Side-chain swaps in a minibinder against a hemerythrin-like protein

The target was a hemerythrin-like domain-containing protein from Cyclobacteriaceae.

Target sequence: MGKPLKRHPAFVPVSRDHHFGLLLVWKIRQGQEKGIDPERLHNYVKYFFSTHLEPHFSLEEKVIFSFMAKNDLLRKEVEGQHKAIRKLFKKLDVLKEDELSAQLTELCLLVEAHIRFEERKLFQYLQVELQSKELEKMEEKVAAIHNPITEEWEDKFWIK

Starting minibinder: MLSLEERFDLMEELLKELQTRFDFTFLDVHLEELEEIREADVSEEEKEEVLDEMAEELMEVYAIMAKEAGIPPEEIERMRRRIRRILRASQ

Folding the sequences together gives this model.
């Protein structure tokens, strides 16, 4: 059985979240290119992370990764990516202004790389390795927890 | 009416144009998937079906990105019409 051509329904909700994650990266880059005060960028990152990204990570860890053995190398890698992103996000709160812009850039790189890893490697791996019954069970668990991302932020610094 | 090859070419053109404008790793994934589908040892009907699904997804993703970027509705609809040309039902 070759590589699946379609995203299994179990992963569709989290793949849709990834659109907003990539949009976060784009918004921060727009703000940096336009010379927007890094504190305004950081405020949006705090909103997005607490409201959307952290619940998304928690769902993946509690539901999706739980179908993988704890010593699975891909599981270790993706969990490490989550830890690195959370660590950098927490670090932003204590940085001086001259360090903040550079670390926001690094956060964008980590988020982009993480999303690509999940979409091209992790989800493809799981679609091949898990039995249909396991994927159906995962789909049910994801549906029970997942909340679609909505954008409700007033300081639209990325426009213009 | 677009041939299967013309549908692949148009999808690739639109993905590259949008990737340039938005610089998203998401669209890199779609470009890789497109090439994999084009080269897959499956029926032409299966390839046509997957292209329809990719075009529907691209229309949704573009609408989200364009709205958040403040692109005028008239321009959003113009791009969506370009993407819709890939769909078999629109031909």
């Amino acid at each position: 059985m070759g590589k699946p051509l379609k995203r299994h329904p179990a992963f569709v909700p989290v793949s849709r979240d990834h659109h907003f994650g990539l949009l976060l990266v784009w918004k921060i880059r727009q703000g940096q290119e336009k010379g927007i005060d890094p504190e305004r960028l950081h405020n949006y990152v705090k909103y997005f992370f607490s409201t959307h990204l952290e619940p998304h990570f928690s769902l993946e860890e509690k539901v999706i990764f739980s179908f993988m053995a704890k010593n699975d190398l891909l599981r270790k890698e993706v969990e490490g990516q989550h830890k690195a992103i959370r660590k950098l996000f927490k670090k932003l709160d204590v940085l001086k202004e001259d360090e903040l812009s550079a670390q926001l850039t690094e956060l964008c790189l980590l988020v982009e790389a993480h999303i690509r890893f999940e979409e091209r490697k992790l989800f493809q791996y799981l679609q091949v390795e898990l039995q249909s019954k396991e994927l159906e069970k995962m789909e049910e668990k994801v549906a029970a927890i997942h909340n679609p991302i909505t954008e409700e932020w007033e300081d639209k610094f990325w426009i213009k | 009416m677009l041939s299967l090859e013309e549908r692949f070419d148009l999808m690739e053109e639109l993905l590259k144009e949008l990737q340039t404008r938005f610089d998203f790793t998401f669209l890199d994934v779609h470009l890789e998937e497109l090439e994999e589908i084009r080269e897959a040892d499956v029926s032409e009907e299966e390839k046509e079906e997957v292209l329809d699904e990719m075009a529907e997804e691209l229309m949704e993703v573009y609408a989200i990105m364009a709205k958040e970027a403040g692109i005028p509705p008239e321009e959003i609809e113009r791009m969506r019409r370009r993407i819709r040309r890939i769909l078999r039902a629109s031909q």

All structures and binding outcomes were computational estimates, and none was measured.

In round 1, the predicted consequence of Phe8Leu and Leu15Ile was preserved binding. Both positions lay in the binder's first helix and had no lasting contact with the target before or after. The starting design remained the reference, the best design so far and the basis for the next round.

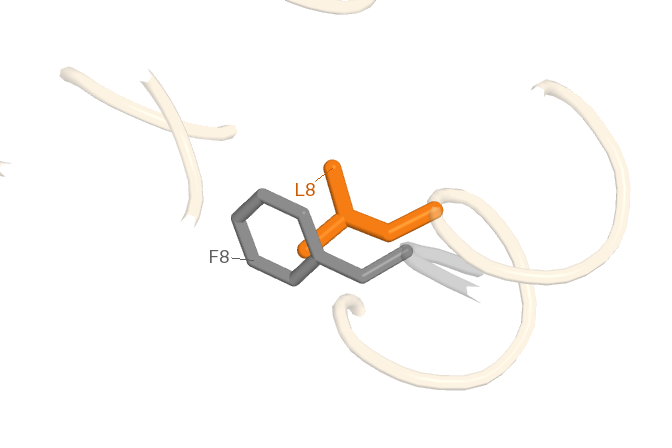
Phe8Leu, with the old side chain gray and the new one orange; target residues, blue in close-ups, were too distant to draw. These views use one predicted model apiece and draw its polar contacts as dashes; the text goes by what most predictions agree on, which may be fewer bonds.

With Glu53Gln applied in round 2, modelled binding was enhanced. In the third helix, glutamate had formed a salt bridge with target Lys6. Glutamine still rested against Lys6, reached target Arg7 and hydrogen-bonded to its backbone. An amide can donate hydrogen bonds as well as accept them, which may have suited this loop. The swap was carried forward.

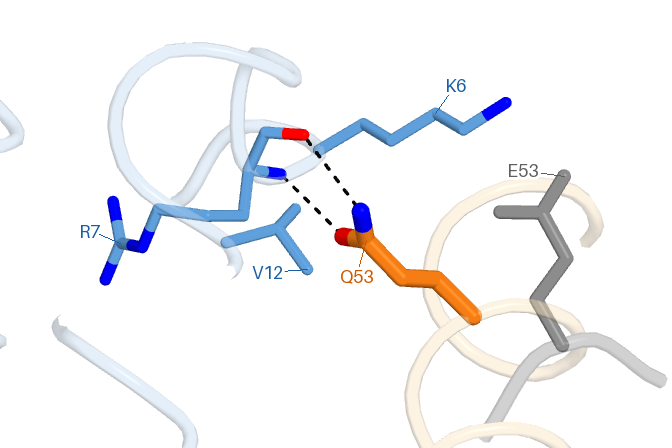
Glu53Gln beside target Lys6, Arg7 and Val12.

For Phe24Leu and Glu46Arg in round 3, the computed verdict was unfavorable. Leucine, in the loop after the first helix, kept the contact with target Trp26. Arginine, in the third helix, placed a positive charge near target Lys6. Repulsion was a plausible cause, although the binder also shifted and the swaps were not tested separately. Neither was kept.

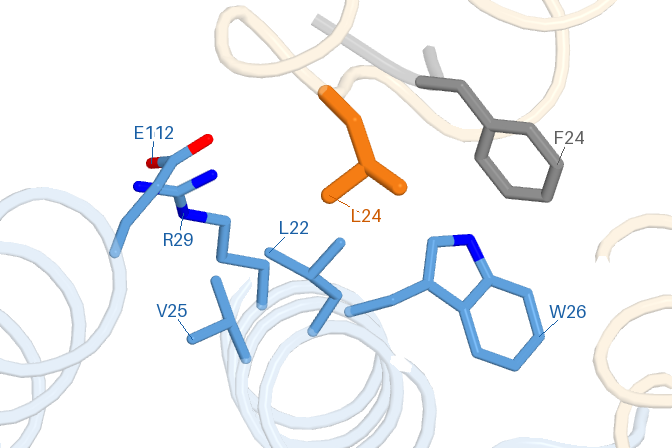
Phe24Leu near target Leu22 and Trp26, with the old binder overlaid on the new pose.

Carrying His30Met and Gln53Arg, the round 4 complex was predicted to be far less stable than the reference. Histidine in the second helix had lain against target His19 and hydrogen-bonded to it, whereas methionine found no steady partner. Arginine exchanged the contacts with target Lys6 and Arg7 for a hydrogen bond to the backbone of target Leu5, and the binder moved. Either loss could have mattered, and both swaps were dropped.

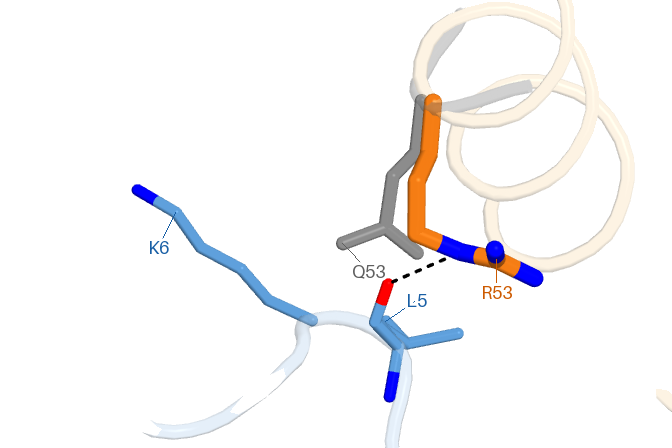
Gln53Arg near target Leu5 and Lys6, with the old binder overlaid on the new pose.

In round 5, Phe24Met and Thr25Met left predicted binding about the same. Binder Met24 touched target Leu22 as well as Trp26, while Met25, in the second helix, spread across target Leu22, Glu112, Ile115 and Arg116. The binder shifted, however, and its Asp23 lost hydrogen bonds to target Trp26 and Gln30, perhaps offsetting the added packing. The reference stood.

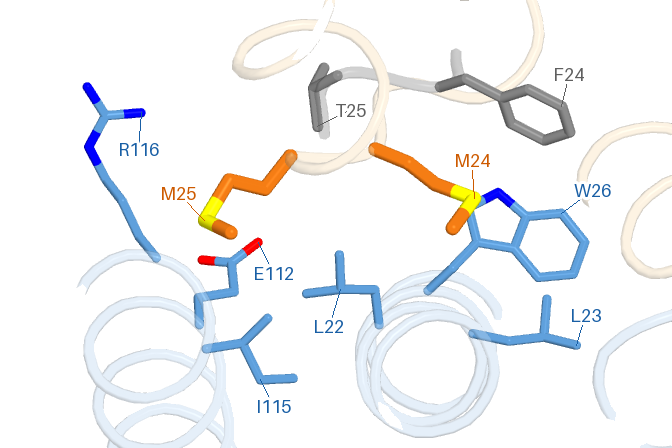
Thr25Met and Phe24Met among target Leu22, Trp26, Glu112, Ile115 and Arg116, with the old binder overlaid on the new pose.

With His30Ser and Val50Glu applied in round 6, expected binding was greatly reduced. Serine lost the contacts with target His19, and glutamate in the third helix met target Pro4 instead of Lys6 as the binder repositioned. Both replacements of binder His30 had accompanied large setbacks, suggesting that its ring mattered, though neither was tested alone. The pair was discarded.

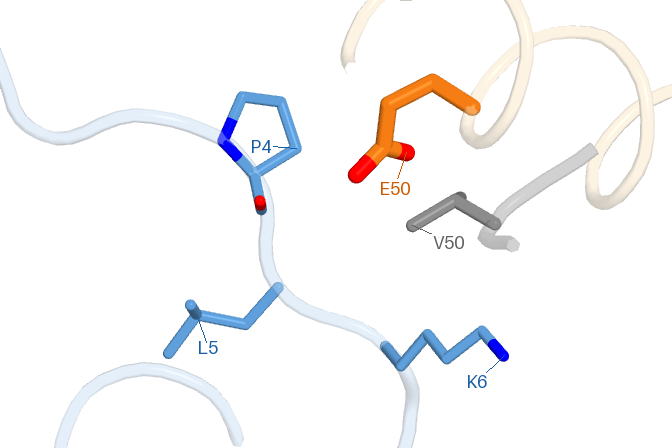
Val50Glu beside target Pro4, Leu5 and Lys6.

For Glu36Asp and Glu49Arg in round 7, the binding prediction was unfavorable. Aspartate in the second helix retained the salt bridge to target Arg120. Arginine in the third helix lost a glancing contact with target Lys6, and the pose changed. Added positive charge may have suited that basic loop poorly. The reference was unchanged.

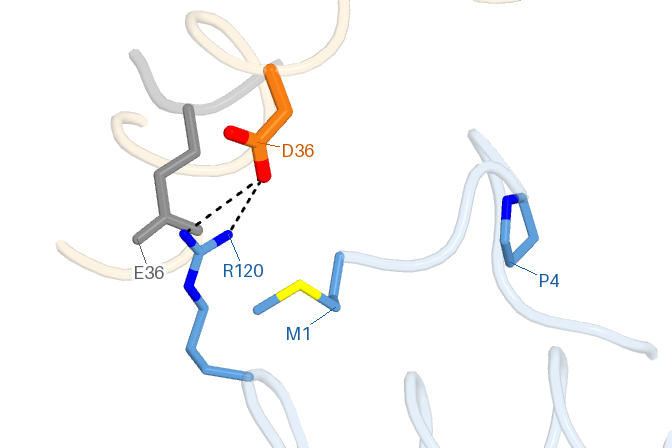
Glu36Asp with target Met1, Pro4 and Arg120.

Carrying Glu36Asp and Glu46Asp, the modelled complex of round 8 appeared as stable as the reference, which was retained. The bridge to target Arg120 again survived, and binder Asp46 gave up only faint contacts with target Pro4 and Leu5. This tolerance pointed to Glu49Arg as the likelier liability in the previous round.

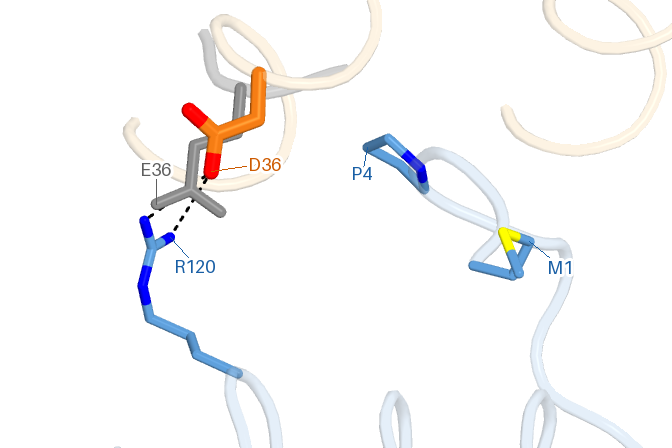
Glu36Asp near target Met1, Pro4 and Arg120.

In round 9, the computed consequence of Glu68Arg was preserved binding. This third-helix glutamate had formed salt bridges with target Lys27 and Lys156, but sat near the like charge of target Glu151. Arginine gave up both the bridges and the repulsion, touching target Phe20, Thr150 and Glu151 and hydrogen-bonding to the Ile149 backbone. Gains and losses apparently balanced, and the swap was not adopted.

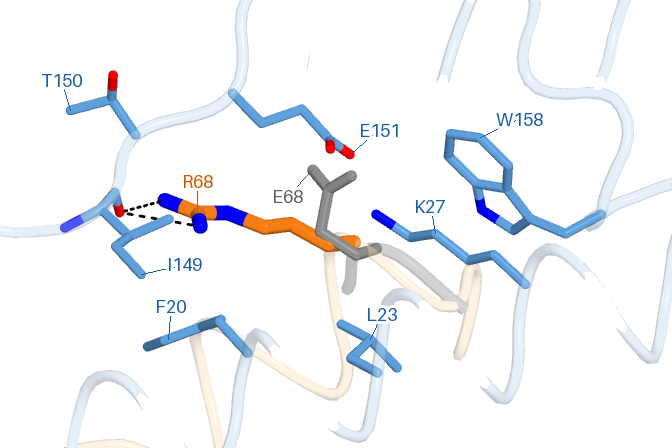
Glu68Arg among target Phe20, Lys27, Ile149, Thr150 and Glu151.

With Glu68Gln and Ala69Met applied in round 10, predicted binding was enhanced. Glutamine hydrogen-bonded to target Lys27 without placing a negative charge beside target Glu151. The neighboring methionine reached target Leu23 as well as Trp26, which had been alanine's only partner. Relieved repulsion and fuller hydrophobic packing could each have helped, and both swaps entered the reference.

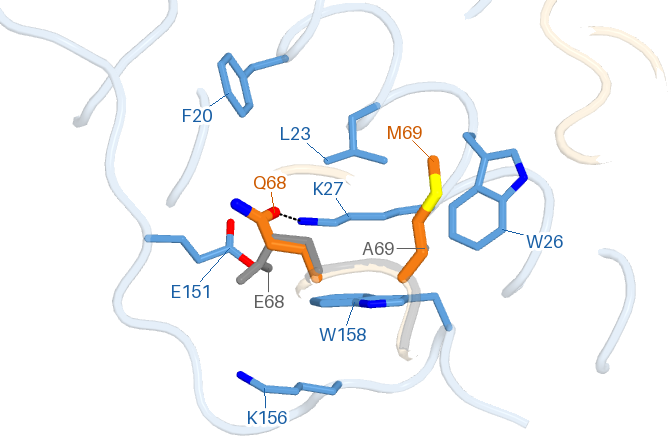
Glu68Gln and Ala69Met with target Leu23, Trp26, Lys27 and Glu151.

For Glu36Leu and Glu60Trp in round 11, the modelled verdict was unfavorable. Leucine forfeited the salt bridge to target Arg120 and only grazed target Pro4. Tryptophan in the third helix lay against target Arg16, as glutamate had, gaining no partner for its bulk. The lost charge pair offered the simplest explanation, though it was not isolated. Neither swap was retained.

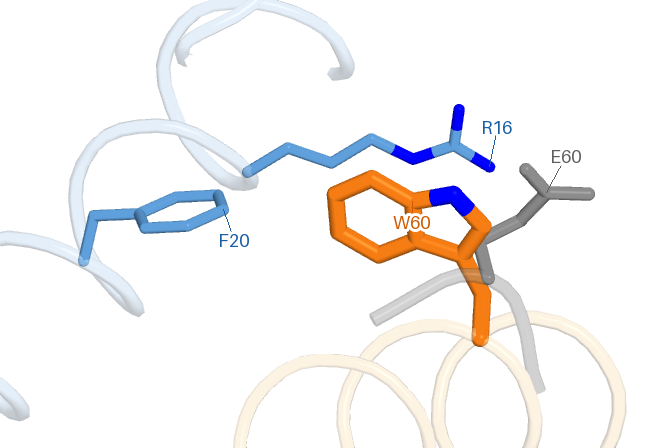
Glu60Trp beside target Arg16 and Phe20.

Carrying Met69Tyr, the round 12 complex was computed to be far less stable than the reference. Tyrosine kept contact with target Trp26 but traded Leu23 for Trp158. Elsewhere, binder Thr25 lost its hydrogen bond to target Glu112, and binder Val29 and Glu33 lost contacts with target Arg120. The rigid ring probably fitted less well than flexible methionine, which stayed.

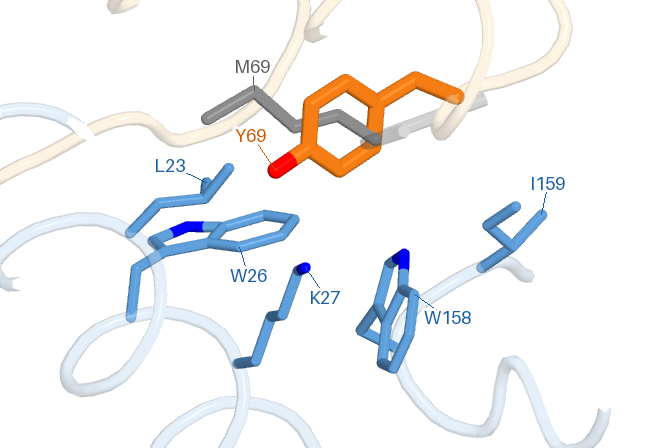
Met69Tyr among target Leu23, Trp26 and Trp158.

In round 13, Val29Met and Val50His strengthened predicted binding. Methionine in the second helix added target Glu119 to valine's contacts with Arg116 and Arg120. Histidine covered target Pro4, Leu5 and Lys6, where valine had met only Lys6. The larger side chains may have filled the interface better, since even charged partners offer hydrocarbon stems for packing. Their contributions were not separated, and both were carried forward.

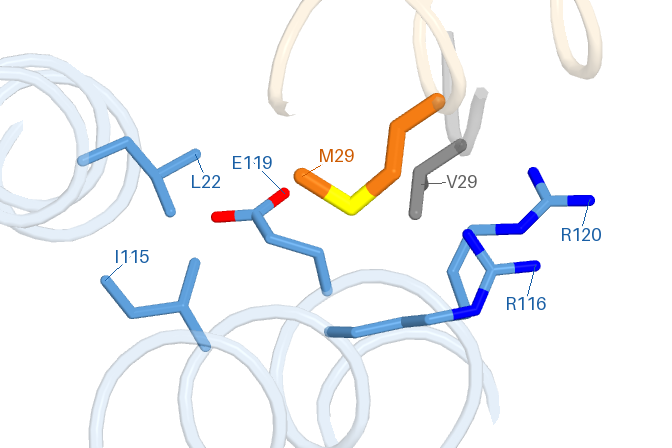
Val29Met beside target Arg116, Glu119 and Arg120.

With Phe22Glu and Glu36Arg applied in round 14, expected binding was reduced. Glutamate in the first helix lost a light contact with target Trp26, while arginine broke the bridge to target Arg120 and merely brushed Gln124. New bridges from binder Asp28 to target Arg116 and Arg120 apparently did not compensate. As in round 11, the result was consistent with a preference for an acid at binder position 36. The reference stood.

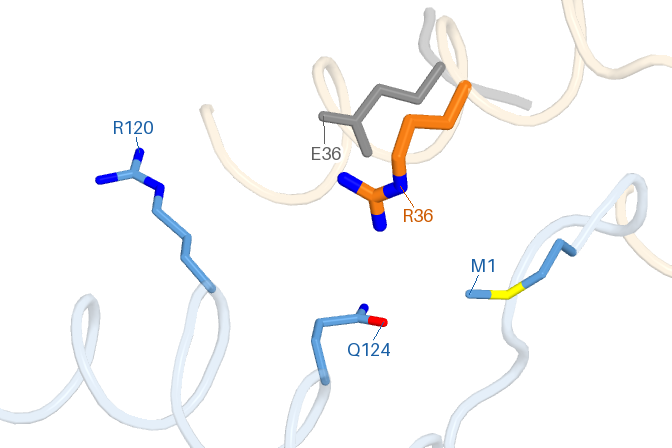
Glu36Arg near target Met1, Arg120 and Gln124.

For Glu46Trp in round 15, the predicted verdict was unfavorable. In the reference, this glutamate formed a salt bridge with target Lys3. Tryptophan instead leaned against target Lys3 and Pro4, and binder Glu32 lost its bridge to target Arg120. Charge pairing seemed to be worth more here than aromatic surface, and the swap was dropped.

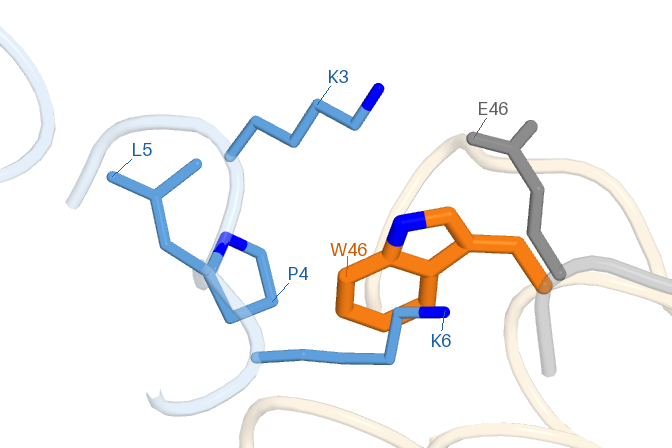
Glu46Trp beside target Lys3, Pro4, Leu5 and Lys6.

The best design was that of round 13, combining Val29Met, Val50His, Glu53Gln, Glu68Gln and Ala69Met. It was predicted to bind far better than the start, with a confidently modelled interface.

Final sequence: MLSLEERFDLMEELLKELQTRFDFTFLDMHLEELEEIREADVSEEEKEEHLDQMAEELMEVYAIMAKQMGIPPEEIERMRRRIRRILRASQ

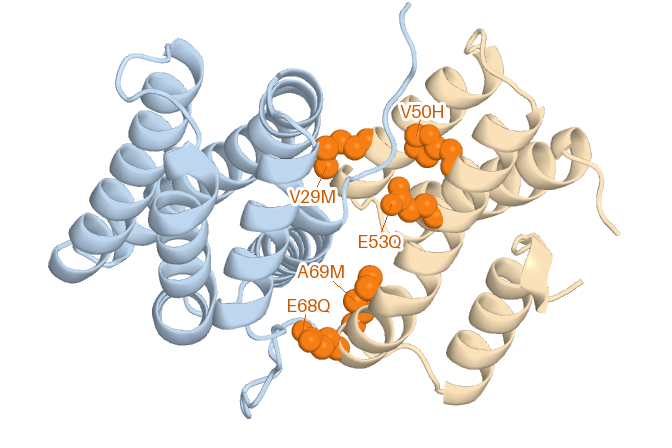
The final complex, with the target pale blue, the binder pale orange and side chains that differ from the start as orange spheres.

Overall, the predictions favored a largely hydrophobic center, with binder Phe24, Phe26, His30, Val61, Ile64, Met65 and Met69 covering target His19, Phe20, Leu22, Leu23 and Trp26. Around it, they favored acids facing basic residues: binder Glu32 and Glu36 at target Arg120, and binder Glu46, Glu49 and Glu57 at target Lys3, Lys6 and Arg16, respectively. Neutral glutamine suited binder position 53, beside a loop backbone. Glutamine at binder position 68 with methionine at 69, and methionine at 29 with histidine at 50, were favored as pairs. The predictions argued against tyrosine at binder position 69 and tryptophan at 46 and, on the less certain evidence of paired swaps, against replacing binder His30, removing the acid at 36, or placing arginine at 46, 49 or 53 near the target's basic N-terminal loop.